Client: The target is the YcfA family protein from Ligilactobacillus, and the binder is a nanobody, whose three binding loops are called CDR1, CDR2 and CDR3. Residues are numbered sequentially along each chain shown.
Target sequence: MSEMTAKKLIDLLKKNGYNEVSIKGDHHKYKRETDGKTFVVPYTSLKSTIAPGTYKAICRQAGIAG
Starting nanobody, the first parent sequence: EVQLVESGGGQVETGGSLRLSCQASGSWDSVYSVAWFRQRPGKEREFVATIFMRYGDATYGSSVKGRFTISRDNAKSTVYLQMNSLKPEDTAVYYCYALDHDDFSWGQGTQVTVSS

Predicted complex (target, then binder):
Amino acid sequence: MSEMTAKKLIDLLKKNGYNEVSIKGDHHKYKRETDGKTFVVPYTSLKSTIAPGTYKAICRQAGIAG
Amino acid sequence: EVQLVESGGGQVETGGSLRLSCQASGSWDSVYSVAWFRQRPGKEREFVATIFMRYGDATYGSSVKGRFTISRDNAKSTVYLQMNSLKPEDTAVYYCYALDHDDFSWGQGTQVTVSS
């Protein structure tokens, strides 16, 4: 899939227990309450395209099989 | 674009209850989630609760879980925050936040003050 949208990534994060806990500009911080894992997802809207490398890096940070 | 207006804030005693409303105008059908954030005096905005519009499922910040309930009425394009067992540390400006397909939006905030 050459098109990975912020919506697809956010749906995946939600399924894995992540909540959006801070927003600064286009930087959206996600946190999972069970273990406190946190990271930033860059997007301006749900239709934003996420580069495949960024997608894979976020999945690794989040502990999710991509 | 969705525009958001919060209401229902006010002063209440410790142990009391309030219900906040966040009414949207514009594109309701494209909204992915609506959340409440709050800003306590001298603090950064912090997450309170989120409702996801597809199935109506909700998540909560640890400091409010069990006391606050987020809900929605799609016919009125409105999200509610029912706040029970209020404590002085719940004193804050409460902001509603919508994440939709084309943008994300903040309301202007409504003040909640919980007195001892």
């Amino acid at each position: 899939m050459s098109e990975m949208t912020a919506k697809k990534l956010i749906d995946l994060l939600k399924k894995n227990g992540y909540n959006e806990v801070s927003i600064k500009g286009d930087h959206h911080k996600y946190k999972r309450e069970t273990d406190g894992k946190t990271f930033v997802v860059p997007y301006t809207s749900l239709k934003s395209t996420i580069a495949p490398g960024t997608y894979k890096a976020i999945c690794r940070q989040a502990g999710i099989a991509g | 674009e969705v525009q958001l207006v919060e209401s229902g804030g006010g002063q209440v005693e410790t142990g009391g209850s309030l219900r906040l409303s966040c009414q949207a105008s514009g594109s309701w059908d494209s909204v992915y989630s609506v959340a409440w954030f709050r800003q306590r005096p001298g603090k950064e905005r912090e997450f309170v609760a989120t409702i996801f519009m597809r199935y109506g499922d909700a998540t909560y910040g640890s400091s409010v879980k069990g006391r606050f309930t987020i809900s929605r009425d799609n016919a009125k394009s409105t999200v509610y925050l029912q706040m029970n067992s209020l404590k002085p540390e719940d004193t804050a400006v409460y902001y509603c936040y919508a994440l939709d397909h084309d943008d994300f939006s903040w309301g202007q905030g409504t003040q909640v003050t919980v007195s001892s």

Consultant: All structures and binding changes discussed here are a model's computed estimates; nothing has been measured in a lab.

Client: The first mutant carries two mutations: tryptophan in place of Phe52 in CDR2, and methionine in place of His101 in CDR3. How does it fare?

Consultant: It scores above the parent sequence, so both mutations are carried forward. Phe52 packs against the target's Lys14; Trp52 also reaches the target's Asn19. His101 packs against the target's Lys47, whereas Met101 covers Lys7, Leu46 and Lys47. The binder's Thr59 loses its hydrogen bond to Asn19. Broader nonpolar contact may explain the gain, but the two mutations can't be separated.

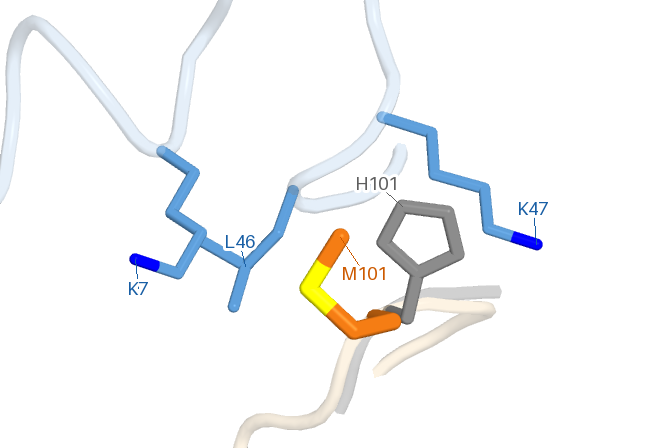
Methionine in place of His101, with the old side chain in gray, the new one in orange and the target's Lys7, Leu46 and Lys47 in blue. Throughout, dashed lines are the polar contacts of just the one model drawn; only those that persist from model to model count as bonds in the text.

Client: Next, valine in place of Thr59 in CDR2, together with tryptophan in place of Leu99 in CDR3?

Consultant: This mutant scores far below the parent sequence, which stays unchanged. Before the change, Thr59 packs against the target's Asn19 and Leu99 against its Leu46. Neither new residue is placed with confidence, so the model offers no reliable contacts to compare. Tryptophan may simply be too large for Leu99's place, though valine could share the blame.

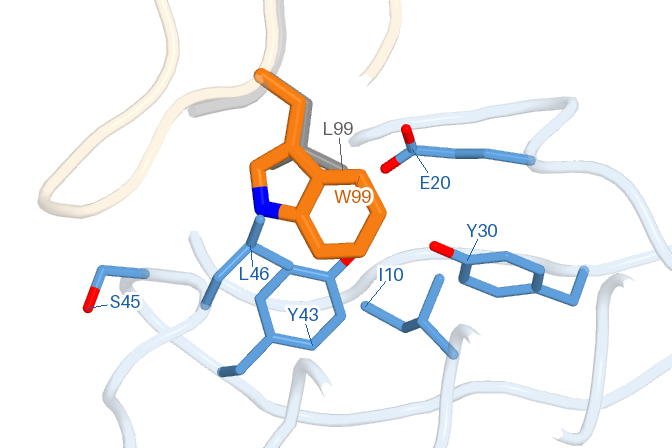
Tryptophan in place of Leu99, laid onto the earlier design's pose, near the target's Ile10, Glu20, Tyr30, Tyr43, Ser45 and Leu46.

Client: What about a gentler mutation at that CDR3 position, isoleucine in place of Leu99?

Consultant: It is predicted to be harmful, though less so than the previous pair, and it is not kept. Ile99 still packs against the target's Leu46, but its neighbors shift. Met101 loses a backbone hydrogen bond with Leu46, and the binder's Phe104 trades the target's Ile23 for Tyr43 and Ser45. Leucine and isoleucine are equally greasy, so side-chain shape is the likelier issue.

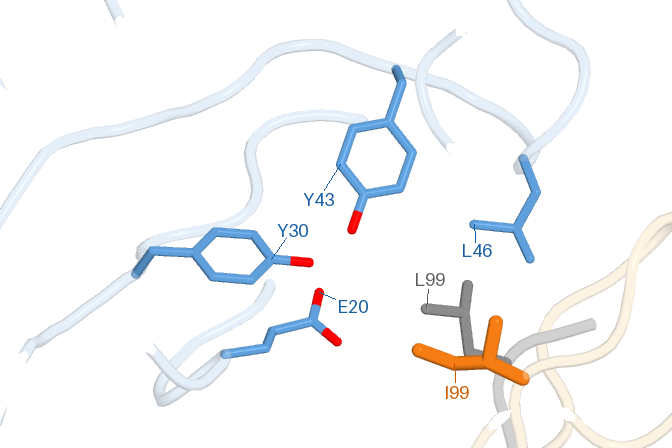
Isoleucine in place of Leu99, with the target's Glu20, Tyr30, Tyr43 and Leu46.

Client: And aspartate in place of Tyr97, also in CDR3?

Consultant: The prediction is a large loss, and the parent sequence keeps its tyrosine. Tyr97 hydrogen-bonds to the target's Glu20 and packs against both Glu20 and Ile23. Asp97 has no confident placement. It gives up the aromatic ring and would bring a negative charge toward the negative Glu20, a plausible reason for the drop.

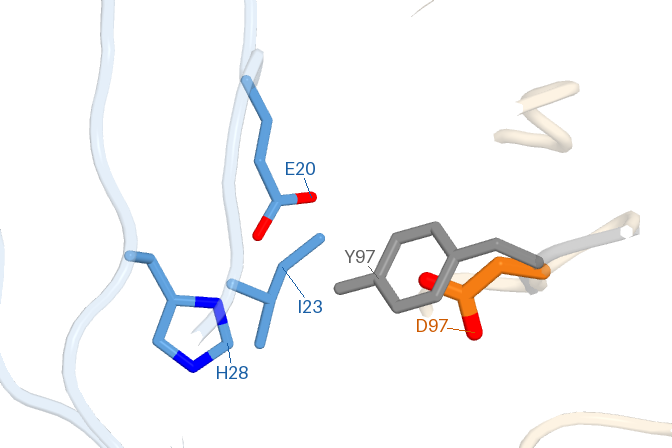
Aspartate in place of Tyr97, laid onto the earlier design's pose, with the target's Glu20, Ile23 and His28.

Client: Back in CDR2, how does serine in place of Thr59 do?

Consultant: Serine is predicted to strengthen binding, and it joins the parent sequence. Thr59 only packs against the target's Asn19, while Ser59 hydrogen-bonds to it. A small polar side chain seems to suit this polar neighbor.

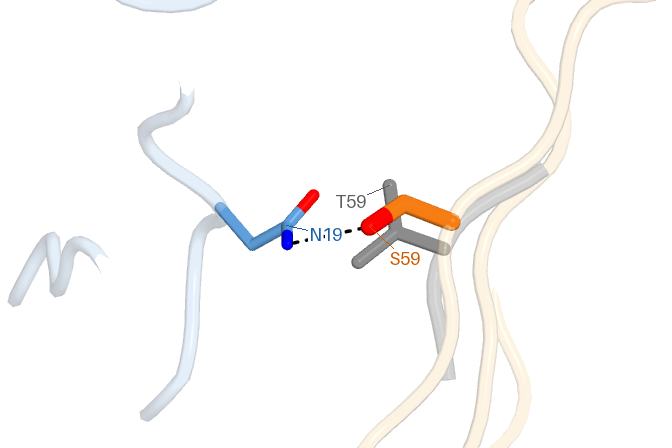
Serine in place of Thr59, beside the target's Asn19.

Client: The next mutant again has two mutations: tyrosine in place of Trp52 in CDR2 and histidine in place of Leu99 in CDR3.

Consultant: Together they score below the parent sequence and are dropped. On paper the contacts look richer. Tyr52 keeps the packing on the target's Lys14 and adds a hydrogen bond to Asn19; His99 still packs against Leu46 and gains contacts with Glu20 and Tyr43. The contacts therefore don't explain the loss, nor show which mutation causes it.

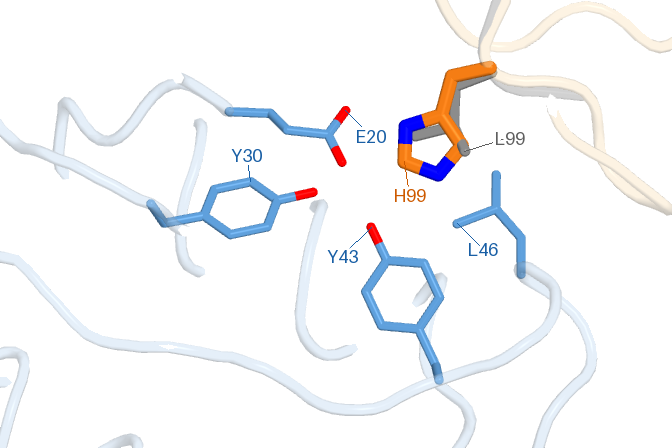
Histidine in place of Leu99, with the target's Glu20, Tyr30, Tyr43 and Leu46.

Client: What does glycine in place of Asp103, near the end of CDR3, do?

Consultant: It is predicted to be helpful, and Gly103 enters the parent sequence. Both residues make only slight contact with the target's Thr44 and Ser45. Nearby, Met101 exchanges its backbone hydrogen bond with the target's Leu46 for one to Ser45. That is a swap rather than a clear gain, so the contacts leave the improvement unexplained.

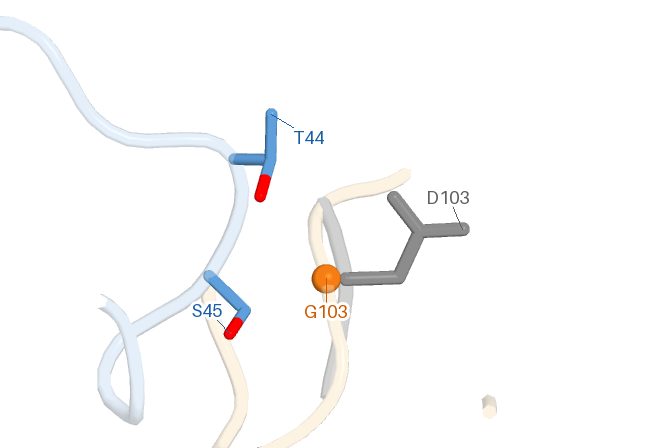
Glycine in place of Asp103, near the target's Thr44 and Ser45.

Client: Then glutamine in place of Met101, with leucine in place of Gly103?

Consultant: This mutant falls far below the parent sequence, and neither mutation is retained. Met101 packs against the target's Lys7, Leu46 and Lys47 and has a backbone hydrogen bond to Ser45. Gln101 merely grazes Ser45, Leu46 and Lys47, and Leu103 finds no lasting contact. Replacing a greasy side chain with a polar one may cost packing, but leucine's part is unknown.

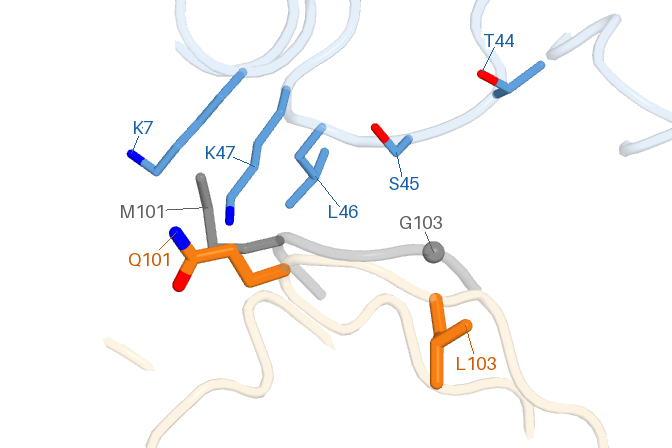
Glutamine in place of Met101 and leucine in place of Gly103, with the target's Lys7, Thr44, Ser45, Leu46 and Lys47.

Client: Serine in place of Tyr32 in CDR1, paired with asparagine in place of Met101?

Consultant: Binding is predicted to weaken greatly, so the parent sequence stands. Tyr32 packs against the target's Ile10, Asp11 and Leu46 and hydrogen-bonds to Asp11; Met101 has the contacts just described. Neither replacement is confidently placed. Two large side chains become small polar ones, which probably leaves less surface to pack, though the share of each is unclear.

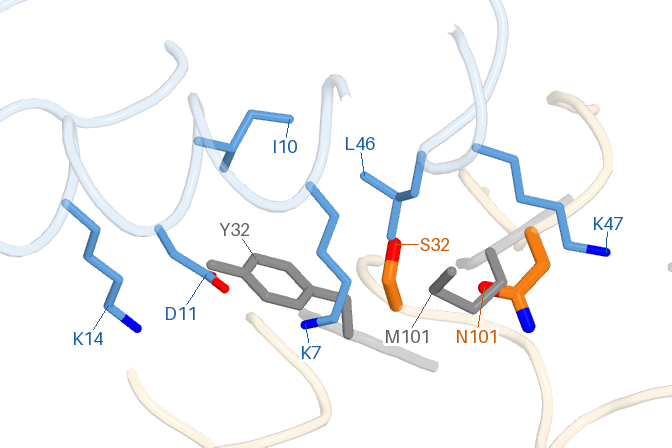
Serine in place of Tyr32 and asparagine in place of Met101, with the target's Lys7, Ile10, Asp11, Lys14, Leu46 and Lys47.

Client: Histidine in place of Ser59, along with lysine in place of Tyr97?

Consultant: Another steep drop, and both mutations are left out. His59 packs against the target's Asn19 but loses serine's hydrogen bond. Lys97 forms a salt bridge with Glu20 and still packs against Ile23. Elsewhere, Phe47 of the binder loses Asn19 and Met101 loses Lys7. The new salt bridge evidently doesn't rescue the pair; perhaps the missing aromatic ring matters more.

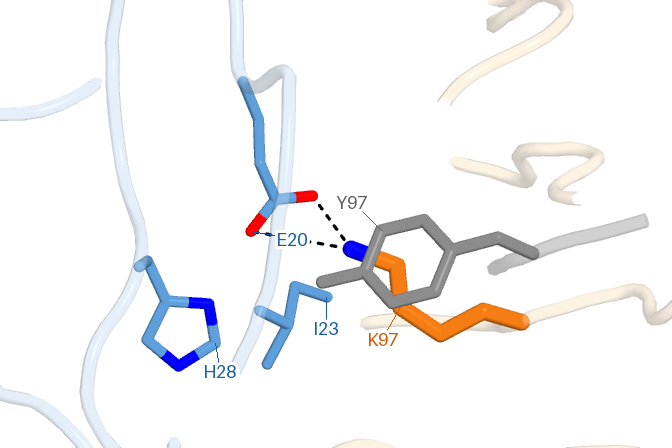
Lysine in place of Tyr97, with the target's Glu20, Ile23 and His28.

Client: Does phenylalanine in place of Asp102 in CDR3 change much?

Consultant: It scores below the parent sequence, so Asp102 stays. Asp102 makes a salt bridge with the target's Lys47, while Phe102 only packs against that lysine. Losing the opposite charge is the likely cost.

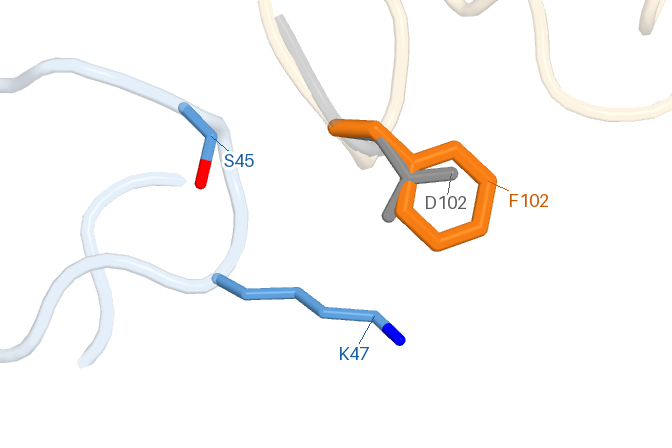
Phenylalanine in place of Asp102, with the target's Ser45 and Lys47.

Client: Aspartate in place of Trp52 would put a negative charge in CDR2. What is the prediction?

Consultant: Strongly harmful, and Trp52 remains. Trp52 packs against the target's Lys14, but Asp52 has no confident position. Opposite charge alone apparently doesn't make up for losing a broad aromatic surface here.

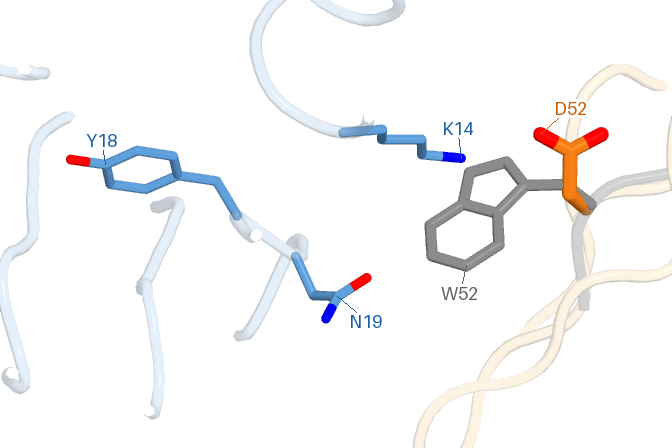
Aspartate in place of Trp52, with the target's Lys14, Tyr18 and Asn19.

Client: Valine in place of Tyr97, plus leucine in place of Gly103?

Consultant: The score lands far below the parent sequence, which is unchanged. Neither new side chain is placed confidently, leaving Tyr97's contacts with the target's Glu20 and Ile23 without a dependable substitute. Valine is greasy but has neither a ring nor a polar group, a possible reason, although leucine may contribute.

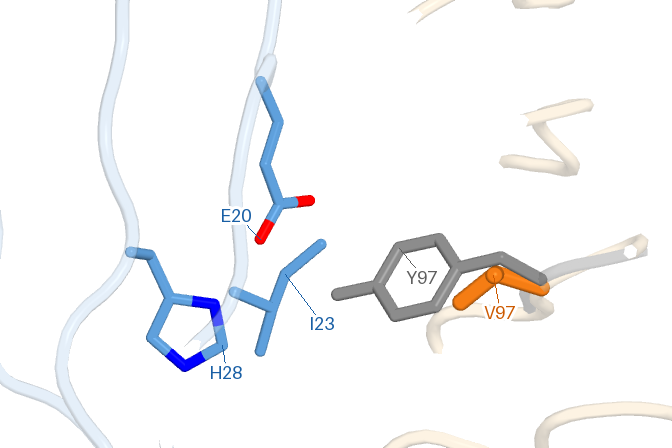
Valine in place of Tyr97, laid onto the earlier design's pose, with the target's Glu20, Ile23 and His28.

Client: How about arginine in place of Tyr32 in CDR1?

Consultant: It is predicted to weaken binding severely and isn't adopted. Arg32 gains a salt bridge with the target's Asp11 and keeps packing against Leu46, but loses Ile10 and sits near the positively charged Lys7. Met101 also loses its backbone hydrogen bond to Ser45. Repulsion from Lys7 may offset the new salt bridge.

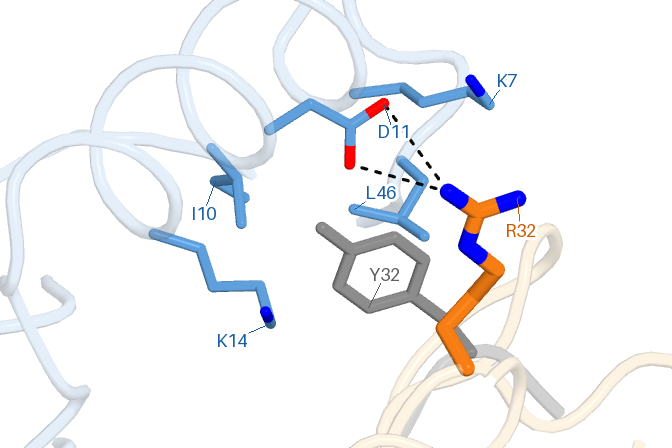
Arginine in place of Tyr32, with the target's Lys7, Ile10, Asp11, Lys14 and Leu46.

Client: Isoleucine in place of Trp52, combined with glutamate in place of Met101?

Consultant: Far below the parent sequence once more, so both are discarded. Ile52 still packs against the target's Lys14, and Tyr32 now does too, but Asp57 of the binder loses its salt bridge with that lysine. Glu101 makes only light contact with Ser45, Leu46 and Lys47. Swapping greasy methionine for a charged residue may hurt, but the pair can't be untangled.

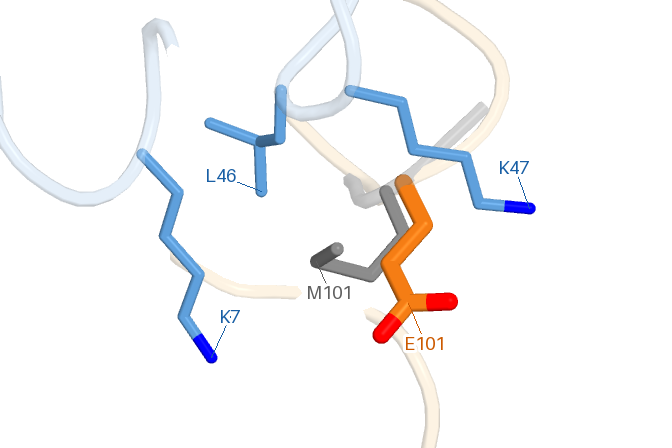
Glutamate in place of Met101, with the target's Lys7, Leu46 and Lys47.

Client: And the opposite charge at the CDR1 position, glutamate in place of Tyr32?

Consultant: It too is predicted to be very harmful, and Tyr32 stays. Glu32 forms a salt bridge with the target's Lys7 and keeps Leu46, but loses Ile10 and lies close to the negative Asp11. With both charges nearby on the target, either sign probably meets some repulsion.

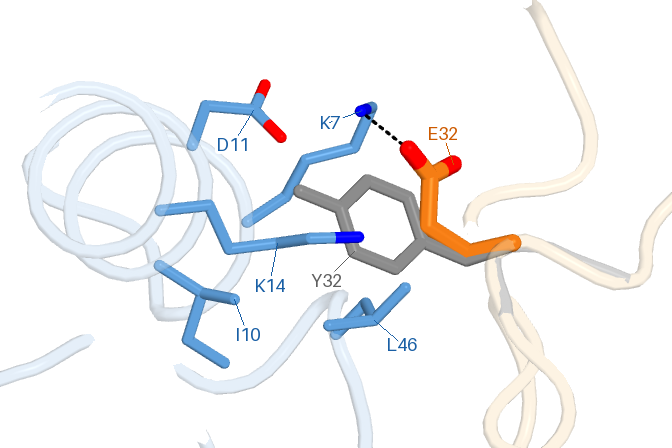
Glutamate in place of Tyr32, with the target's Lys7, Ile10, Asp11, Lys14 and Leu46.

Client: Lastly, phenylalanine in place of Met101?

Consultant: This mutant scores below the parent sequence and is not kept. Phe101 packs against the target's Lys47 and has a backbone hydrogen bond with Leu46, but gives up methionine's packing on Lys7 and Leu46. A rigid ring may fit this spot less well than a flexible chain.

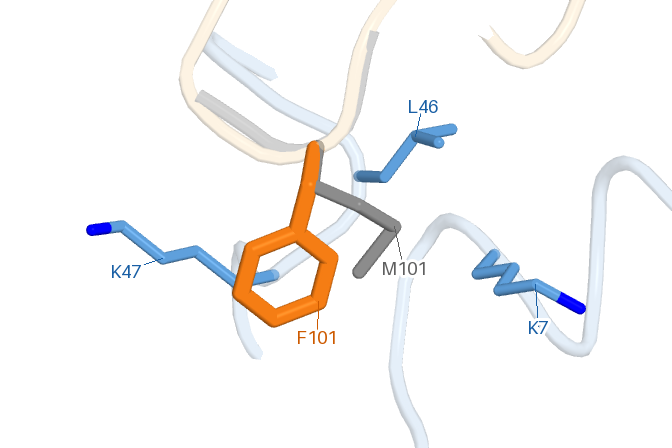
Phenylalanine in place of Met101, with the target's Lys7, Leu46 and Lys47.

Client: Which design is best overall?

Consultant: The parent sequence as it now stands, with Trp52, Ser59, Met101 and Gly103. It scores far above the starting nanobody, though the model is only moderately confident in its interface.
Best design: EVQLVESGGGQVETGGSLRLSCQASGSWDSVYSVAWFRQRPGKEREFVATIWMRYGDASYGSSVKGRFTISRDNAKSTVYLQMNSLKPEDTAVYYCYALDMDGFSWGQGTQVTVSS

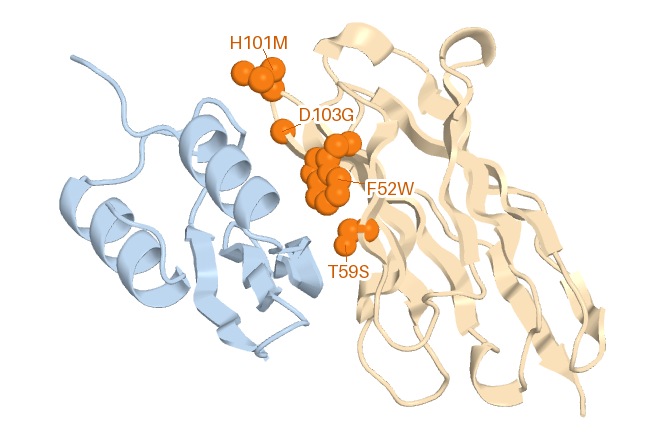
The whole final complex, with the target in pale blue, the binder in pale orange and the side chains that differ from the start as orange spheres.

Client: So what does this target want from a binder?

Consultant: The predictions favor tyrosine at 97, facing Glu20 and Ile23, and at 32, facing Ile10, Asp11 and Leu46. Every replacement tried at either scores far lower, even those forming salt bridges, though some came in pairs. Both places seem to want an aromatic ring with a polar group, so avoid bare charge there.

Position 101 favors flexible, greasy methionine over Lys7, Leu46 and Lys47. Phenylalanine alone scores lower; the polar and charged replacements do much worse, but only in pairs. Position 99 favors leucine against Leu46: isoleucine alone is worse, while tryptophan and histidine were tested only alongside other mutations.

At 52, a broad aromatic over Lys14 looks best. Aspartate alone is very harmful, and the evidence on tyrosine and isoleucine is mixed with other changes. At 59, small, polar serine suits Asn19, and at 102 a negative charge suits Lys47. Glycine at 103 beats aspartate for reasons the contacts don't show; leucine there appears only in poor pairs, so it is doubtful rather than excluded.